# Substitutions in a minibinder against a bacterial HNH endonuclease

Target, a bacterial HNH endonuclease: MRIEIPTIKDYFVKSSSVKSKGLNNKTETNLEKLKNKHADIIEKHLDNYAAAVNSNSPWKWRKISGGEKLTAPQKAIIKQVAIEKGLIPDVPMKLGTQYPDFKKAGLIIKSDELPEEMWLASDKQQFKWLDDRIPGGRPPGTTWHHSEIPGKMELVPFGIHNSIFHKGGRSEGHWSYRSKGR

Starting binder: QSLKEFYESKSYAELLVMYFIGDESSLSEKQKKVVKTYFEIIYNYDDDDDPEKKQDDFFNFLDRLE

In silico complex, binder last:
């Protein structure tokens, strides 16, 4: 029996039906105009951008072929289209918050809870403690997300986690905030 | 409506449209600046670094602009 490895084609088929639900007609019309106006840039860079995010390795726009020439609007619309086509995961914010809902997105590999004495420790100290609790260590291409729930940590794919501006336990006013950095 | 409430009430797609249409939007001058800075923060940092720090920096900017 052969184990099938997912391809980019399989990825497209799985997620092709997602639309920007909840947008008013004016916003949808303008978004379609922008996608049409930028169609060549989207077509040229979309698959490379999605591949970079899904590699779960550190990535930079300047390391994506032609990405160093893209303007801020071009980068932003490429990301929007990648989400709409299901090429990268769509991670919603929890209702009325800036907390990413990795559970709803189906991206949590493991959950764990830091002991309270470690809440203000560095990433190096926290992640070592958490990783040591995983048989064989932390899987490649993953990172620990500090959830908004005190002490609760979520192991998620690196690429999508670091592509989303968000709040969490390391944010100002939260349980793991460190004035001197992570 | 505070600037934080404005930002938090909008989806990425809504903010993106506001960014592109700029002066043609119904947004206040401060709201336009919020939208512009949001996208320029994302792209100036070439995005594999600390997304929580970037969001804190953006919210601190909103406080200063308010």
């Amino acid at each position: 029996m052969r184990i099938e490895i997912p391809t980019i084609k399989d990825y497209f088929v799985k997620s092709s039906s997602v639309k920007s639900k909840g947008l008013n007609n004016k916003t949808e019309t303008n978004l379609e105009k922008l996608k049409n106006k930028h169609a060549d840039i989207i077509e040229k860079h979309l698959d490379n951008y999605a591949a970079a995010v899904n590699s779960n390795s550190p990535w930079k726009w300047r390391k994506i072929s032609g990405g160093e020439k893209l303007t801020a609007p071009q980068k932003a619309i490429i990301k929007q289209v990648a989400i709409e086509k299901g090429l990268i995961p769509d991670v919603p914010m929890k209702l009325g918050t800036q907390y990413p809902d990795f559970k709803k997105a189906g991206l949590i590999i493991k959950s764990d809870e830091l002991p309270e004495e470690m809440w203000l420790a560095s990433d190096k100290q926290q992640f070592k403690w958490l990783d040591d609790r995983i048989p064989g260590g932390r899987p490649p291409g993953t990172t620990w997300h500090h959830s908004e729930i005190p002490g609760k940590m979520e192991l998620v794919p690196f690429g999508i986690h670091n592509s989303i501006f968000h709040k969490g336990g390391r944010s100002e006013g939260h349980w793991s905030y460190r004035s001197k950095g992570r | 409506q505070s600037l934080k409430e404005f930002y938090e009430s909008k989806s990425y797609a809504e903010l993106l449209v506001m960014y592109f249409i700029g002066d043609e939007s119904s947004l206040s001058e401060k709201q336009k600046k919020v939208v512009k800075t949001y996208f320029e923060i994302i792209y100036n940092y070439d995005d594999d670094d600390d997304p929580e720090k970037k969001q804190d920096d953006f919210f601190n900017f909103l406080d200063r602009l308010e």

All structures and binding effects described here were predicted by computation, and none were measured.

## Mutant 1: Pro51 to Phe, Glu52 to Arg

In the binder's fourth helix, Pro51 touched target Asn162 and His166, while Glu52 hydrogen-bonded to the target's 166–171 loop and formed a salt bridge with target Arg182. Following these substitutions, the binder was predicted to bind more weakly, so the starting design remained the current lead.

Phe51 met target Phe165, but Arg52 lost the loop bonds and put a positive charge beside target Arg182, a likely source of repulsion.

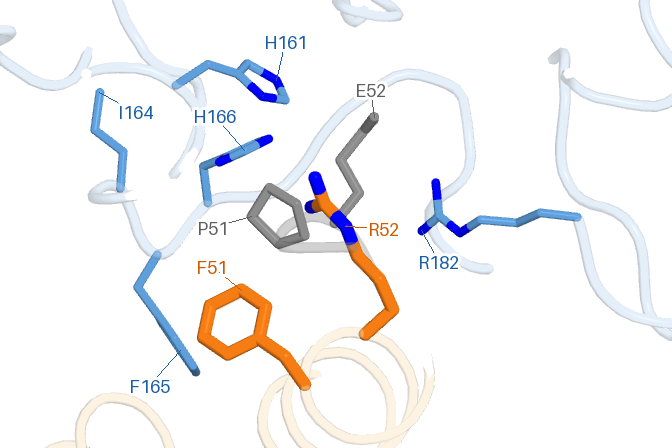
Pro51 to Phe and Glu52 to Arg near target Phe165, His166 and Arg182, with old side chains gray, new ones orange and target residues blue. These views use one predicted model apiece and draw its polar contacts as dashes; only those that persist from model to model count as bonds in the text.

## Mutant 2: Tyr43 to Arg, Asp46 to Gln, Gln55 to Glu

Binder Tyr43 lay against target Ala72, Lys75 and Ala76, Asp46 paired with target Arg62, and Gln55 hydrogen-bonded to target Gln98. With these substitutions applied, predicted binding dropped sharply, and they were discarded.

No reliable binding arrangement emerged. Losing both an aromatic contact and a salt bridge could be responsible, but the effects could not be separated.

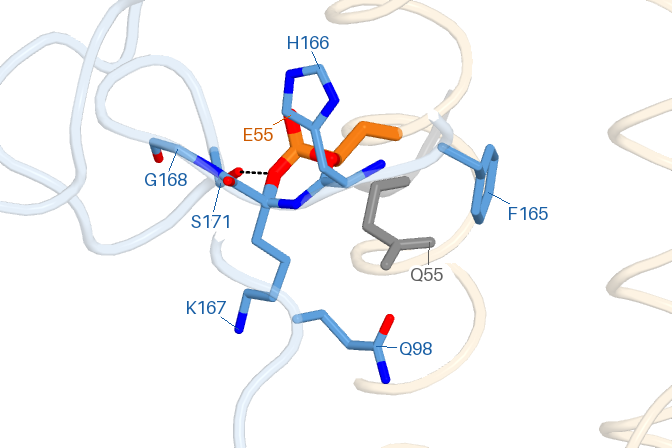
Gln55 to Glu, with target Gln98, Phe165, His166 and Lys167.

## Mutant 3: Lys10 to Tyr, Phe59 to Tyr

Binder Lys10, in a loop, had no stable target contact, and Phe59, in helix 4, rested on target Gln98 and Lys167. The predicted effect on binding was favorable, and this became the current lead.

Tyr10 also lacked a steady partner, and Tyr59 kept the same neighbors. A hydroxyl may suit those polar surroundings, but the contacts did not explain the gain.

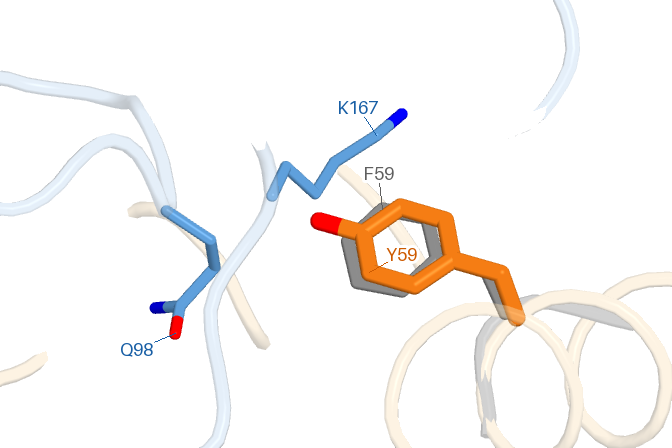
Phe59 to Tyr beside target Gln98 and Lys167.

## Mutant 4: Tyr43 to Phe, Pro51 to Tyr, Gln55 to His

In the current lead, Tyr43 of helix 3 touched target Trp61, Lys75 and Ala76. Pro51 met target Asn162 and His166, and Gln55 contacted target Gln98, Phe165 and His166. This variant's modelled hold on the target was stronger, and all three substitutions were carried forward.

Phe43 added target Ala72 and a hydrogen bond from its own backbone to Lys75. Tyr51 bonded to the backbone of target Asn162 and covered Ile164 and Phe165. His55 gave up the Gln98 hydrogen bond but reached target Lys167. Fuller packing around target Phe165 plausibly helped, though no substitution could be credited alone.

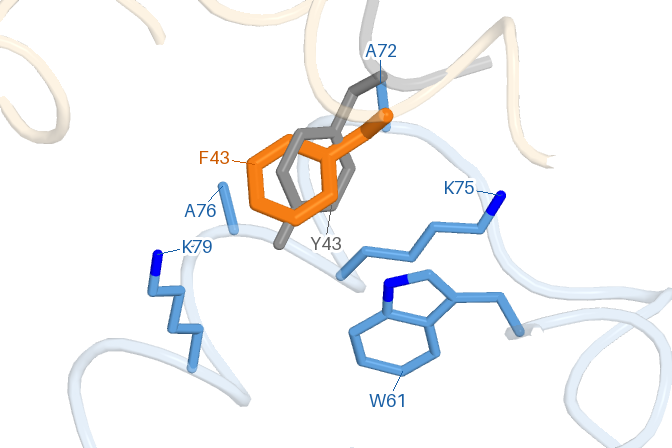
Tyr43 to Phe among target Trp61, Ala72, Lys75 and Ala76.

## Mutant 5: Ala13 to Lys, Lys54 to Phe, His55 to Met

Binder Ala13, in helix 2, grazed target Thr27, Leu31 and Gln80. Lys54 and His55 both leaned on target Phe165, with His55 also touching Gln98. After these substitutions, the binder was expected to bind far more weakly, and the current lead stayed.

Lys13 gained a salt bridge to target Glu28. However, Met55 lost target Gln98, and binder Tyr38 and Phe58 came off target Phe165. Disturbed packing there may have outweighed the new charge pair.

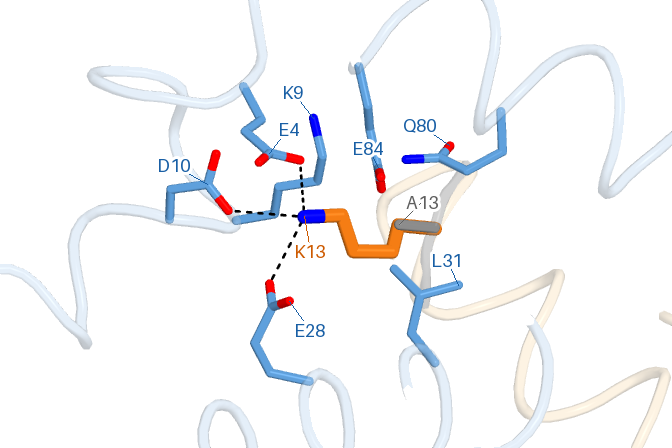
Ala13 to Lys near target Glu28, Leu31 and Gln80.

## Mutant 6: Met18 to Tyr, Glu52 to Leu

Binder Met18 had no regular partner, whereas Glu52 bonded to the backbone of target Gly168, Gly169 and Arg170 and paired with Arg182. Once this pair was applied, computed binding went down, so it was dropped.

Tyr18 made no lasting contact. Leu52 still touched the target loop, but a hydrocarbon side chain can neither accept hydrogen bonds nor balance arginine's charge, which probably explained the loss.

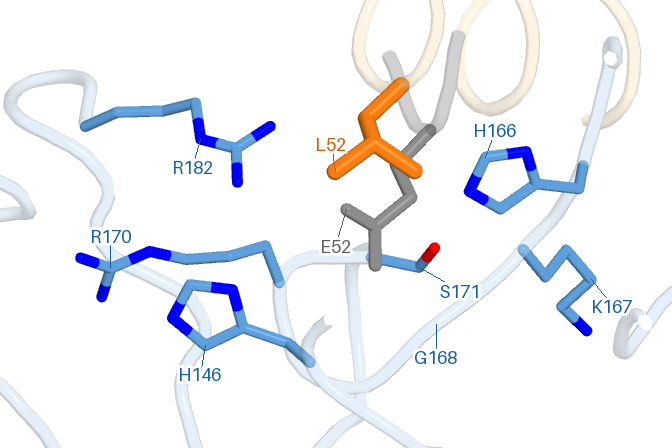
Glu52 to Leu, with target His166, Lys167, Arg170 and Arg182.

## Mutant 7: Tyr51 to Pro, His55 to Met

Binder Tyr51 spanned target Asn162, Ile164 and Phe165, and His55 touched target Gln98 and residues 165–167. The modelled effect was unfavorable, leaving the current lead in place.

The restored proline lost the Asn162 hydrogen bond, and Met55 reached only target Phe165 and His166. Binder Tyr38 and Phe58 again left target Phe165, suggesting that the rings at 51 and 55 helped organize this patch.

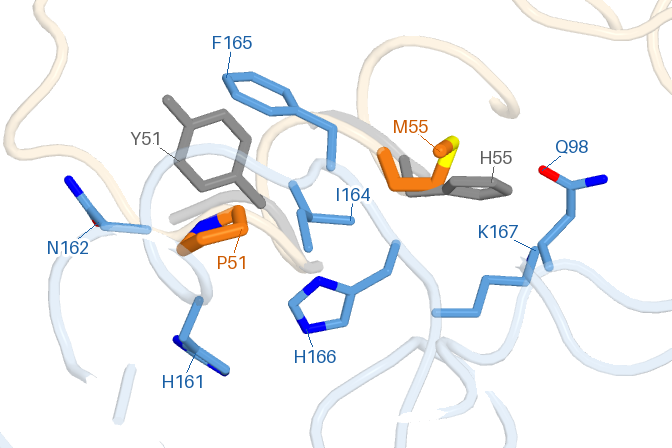
Tyr51 to Pro and His55 to Met around target Asn162, Phe165 and His166.

## Mutant 8: Phe20 to Thr, Asp47 to Tyr, Asn60 to Arg

Binder Phe20 sat among target Leu34, His38, Pro73 and Ile77. Asp47 paired with target Arg62, and Asn60 brushed target Glu172. In this variant, the predicted hold was about unchanged, and the current lead was kept.

The smaller Thr20 retained only target Leu34, and Tyr47 lost its salt bridge. New bridges, from binder Arg60 to target Glu172 and binder Asp46 to target Arg62, may have compensated.

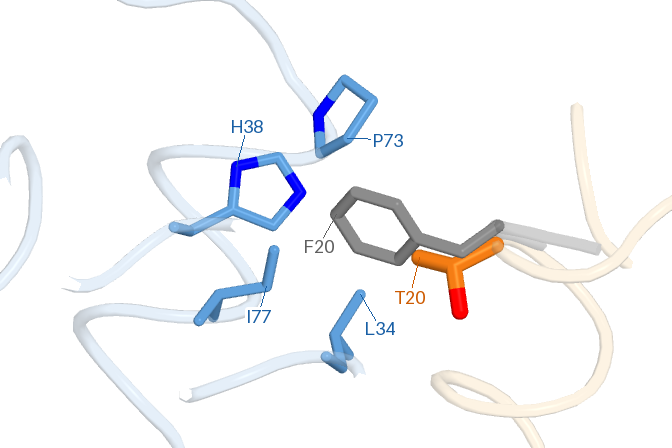
Phe20 to Thr, with target Leu34, His38, Pro73 and Ile77.

## Mutant 9: Phe43 to Val, His55 to Met

Binder Phe43 filled the space between target Trp61, Ala72, Lys75 and Ala76, and His55 linked target Gln98 with residues 165–167. Following these substitutions, the binder was predicted to bind much more weakly, and neither was kept.

Val43 lost all four partners and Met55 lost target Gln98. Valine was probably too short for the site, although Met55 may have shared the blame.

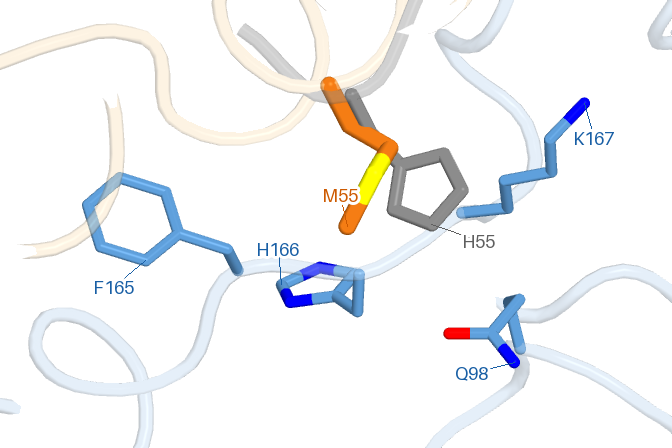
His55 to Met, with target Gln98, Phe165, His166 and Lys167.

## Mutant 10: Tyr7 to Ile, Glu8 to Phe, Glu52 to Tyr

In binder helix 1, Tyr7 hydrogen-bonded to target Gln98, which Glu8 only skimmed. Glu52 gripped the target's glycine-rich loop. With these substitutions applied, computed binding fell steeply, and the set was discarded.

Phe8 settled against target Gln98, but Ile7 lost it. Tyr52 touched target Arg170 and Arg182 without the glutamate's bonds. Trading polar bonds for bulk seemed costly.

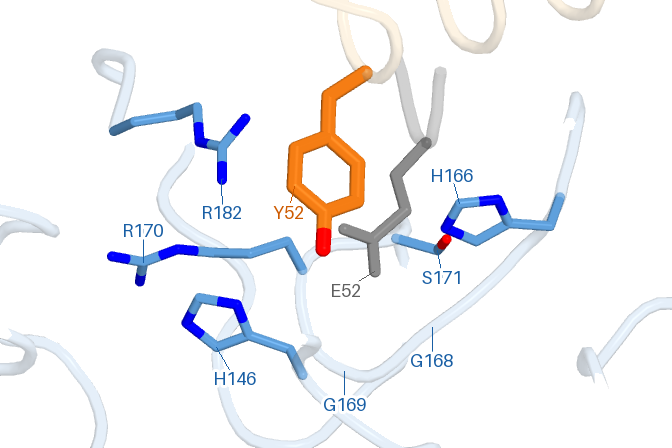
Glu52 to Tyr near target Gly168, Arg170 and Arg182.

## Mutant 11: Ser9 to Lys, Ser11 to Asp, Asp56 to Glu

Neither binder serine had a steady partner. Asp56, in helix 4, touched target Ser171 and bonded to the backbone of Glu172, despite their like charges. The predicted effect was unfavorable, so the current lead stayed.

Lys9 made no stable contact, and Asp11 grazed target Leu23. Glu56 lost the Ser171 contact and the backbone bond while remaining near target Glu172, so the longer acid may have fitted less well.

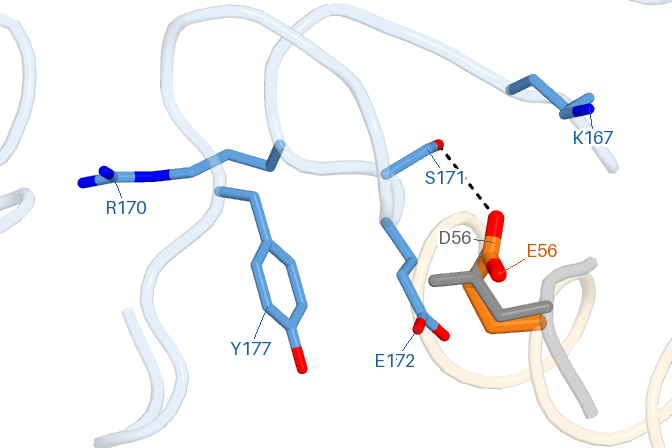
Asp56 to Glu beside target Ser171 and Glu172.

## Mutant 12: Ala13 to His, Lys54 to Tyr, Asp56 to Glu

Binder Ala13 lightly met target Leu31 and its neighbors, Lys54 rested on target Phe165, and Asp56 contacted target Ser171 and Glu172. This variant's modelled hold was much weaker, and it was set aside.

His13 and Tyr54 found no new partners. Glu56 kept the backbone bond this time but again missed target Ser171. Binder Asp46 also lost target Trp61, though the contacts did not fully explain so large a drop.

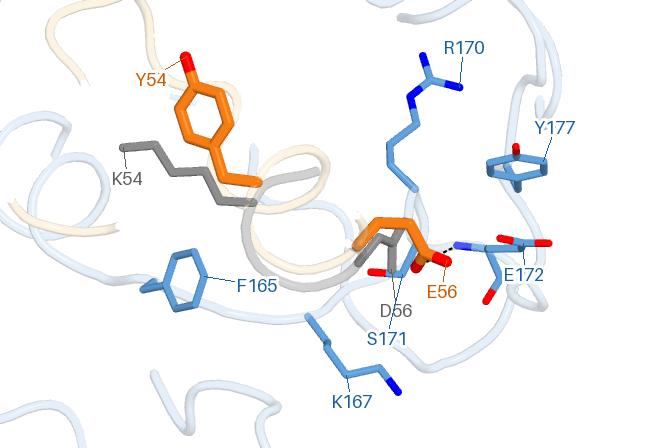
Lys54 to Tyr and Asp56 to Glu, with target Phe165, Ser171 and Glu172.

## Mutant 13: Ser26 to Asp, Lys54 to Tyr, Tyr59 to Phe

Binder Ser26, in a loop, had no consistent contact. Lys54 touched target Phe165, and Tyr59 touched target Lys167. After these substitutions, the binder was expected to bind more weakly, and none was retained.

Asp26 met target Ile8, while Tyr54 and Phe59 kept the same partners. Binder Asp46 again lost target Trp61, as in the other Tyr54 mutant, hinting that a ring at 54 unsettled nearby contacts.

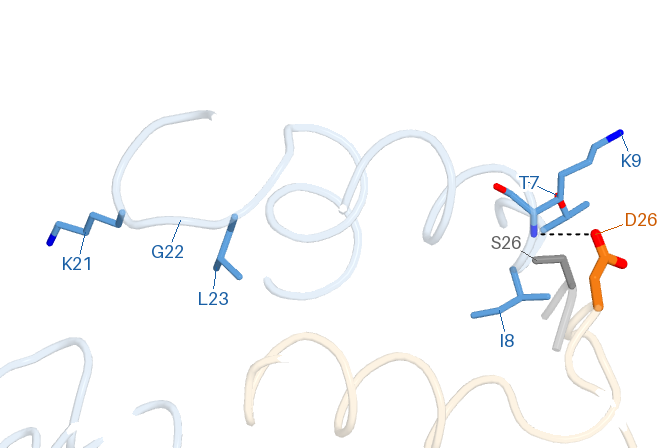
Ser26 to Asp near target Thr7, Ile8 and Lys9.

## Mutant 14: Tyr10 to His, Leu16 to Phe

Binder Tyr10 had no steady partner, and Leu16, in helix 2, nestled against target Ala76, Ile77 and Gln80. Once these substitutions were applied, predicted binding went down, and the current lead stayed.

The His10 backbone bonded to target Gln98, and Phe16 added target Leu31 and Leu34. Yet binder Tyr12, Glu14 and Val17 each lost a contact, suggesting that the larger ring displaced its own helix.

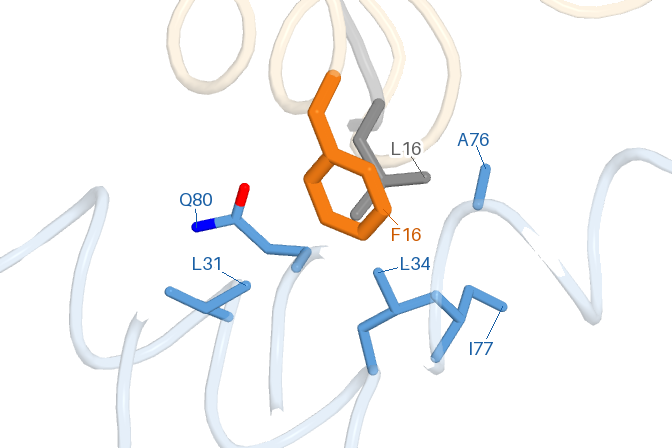
Leu16 to Phe among target Leu31, Leu34, Ala76, Ile77 and Gln80.

## Mutant 15: Leu16 to Phe, Tyr19 to Pro

Binder Leu16 met target Ala76, Ile77 and Gln80, and Tyr19, a turn further along, covered target Pro73. The computed effect was strongly unfavorable, so the pair was dropped.

Phe16 again spread onto more residues, but Pro19 made no stable contact, and binder Phe20 lost target His38 and Ile77. Proline lacks the backbone NH that a helix needs, and probably added distortion to the crowding.

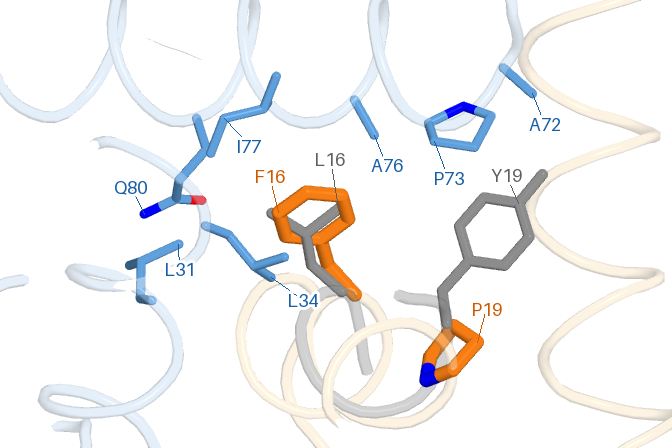
Leu16 to Phe and Tyr19 to Pro, with target Leu34, Pro73 and Ile77.

## Mutant 16: Glu14 to Asp, Ile42 to Gly, Glu52 to Ala

Binder Glu14 touched target Thr27, Ile42 leaned on target Phe165, and Glu52 held the target loop and Arg182. In this variant, the predicted hold was far weaker, and the current lead was kept.

Asp14 hydrogen-bonded to target Thr27, but Gly42 scarcely reached target Phe165, and Ala52 only touched target Arg170. Stripping away both hydrophobic packing and a polar anchor likely caused the drop.

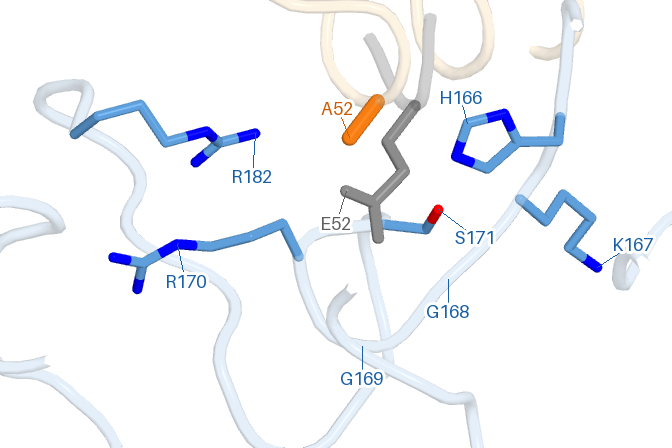
Glu52 to Ala, with target Gly168, Gly169, Arg170 and Arg182.

## Mutant 17: Tyr10 to Val, Phe39 to Leu, Glu52 to His

Binder Tyr10 lacked a regular contact, Phe39 in helix 3 rested on target Ala76, and Glu52 made three backbone bonds to the target loop. Following these substitutions, the binder was modelled to bind much more weakly, and they were discarded.

Val10 brushed target Gln98, and Leu39 hardly reached target Ala76. His52 kept only the Arg170 bond and lost the salt bridge, so polarity without negative charge seemed insufficient.

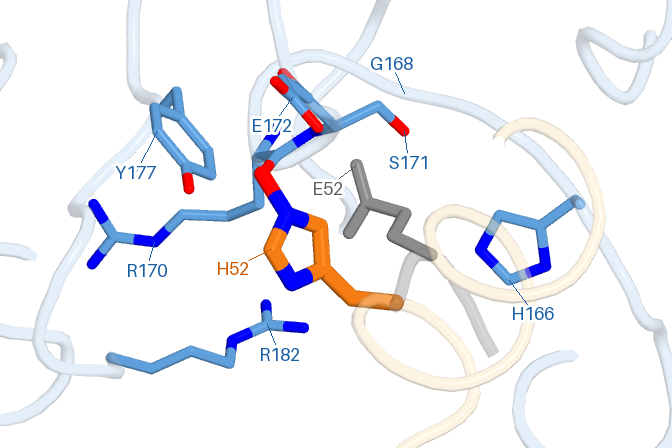
Glu52 to His near target Arg170, Ser171 and Arg182.

## Mutant 18: Tyr12 to Phe, Glu14 to Thr, Leu16 to Phe

Binder Tyr12 hydrogen-bonded to the backbone of target Ala76, Glu14 touched target Thr27, and Leu16 met target Ala76, Ile77 and Gln80. With these substitutions applied, expected binding declined, and the current lead stayed.

Phe12, lacking a hydroxyl, lost that bond and lay against target Lys79, Gln80 and Ile83. Thr14 lost its contact. Phe16 gained target Leu34, but binder Val17 and Tyr19 lost their partners, again consistent with crowding.

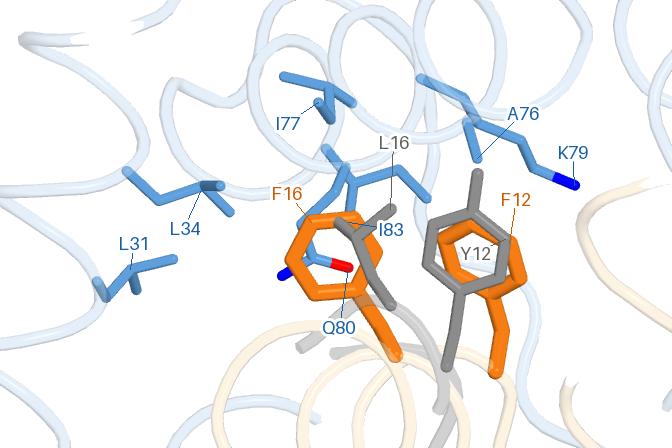
Tyr12 to Phe and Leu16 to Phe, with target Ala76, Lys79, Gln80 and Ile83.

## What this target wants from a binder

Mutant 4 was the best design overall, with a confidently modelled interface and far better predicted binding than the start. It carried Lys10 to Tyr, Tyr43 to Phe, Pro51 to Tyr, Gln55 to His and Phe59 to Tyr.

Final binder: QSLKEFYESYSYAELLVMYFIGDESSLSEKQKKVVKTYFEIIFNYDDDDDYEKKHDDFYNFLDRLE

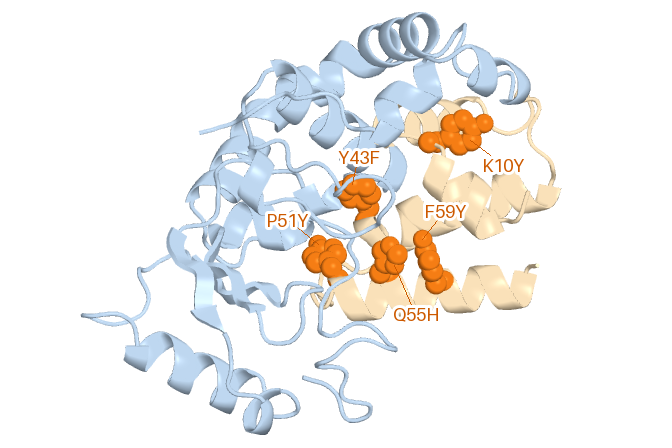
The final complex, with the target pale blue, the binder pale orange and the substituted side chains as orange spheres.

Every mutant combined substitutions, so preferences at single positions are inferences. The predictions most consistently favored glutamate at binder position 52, bonding to the backbone of target residues 168–170 and pairing with Arg182. Around target Phe165, they favored hydrophobic Ile42 and the rings of Tyr51 and His55. Against the target helix bearing Ala76, they favored Tyr12 with its hydroxyl, a medium-sized Leu16, and aromatics at 19, 39 and 43. Polar support came from binder Tyr7 at target Gln98, Asp46 and Asp47 near target Arg62, and the short Asp56 at target Glu172.

The predictions argued against replacing Glu52, shrinking 42 or 43, or putting proline in helix 2. Phenylalanine at 16, aromatics at 54 and methionine at 55 also appeared only in mutants predicted to bind more weakly, even when they brought extra contacts.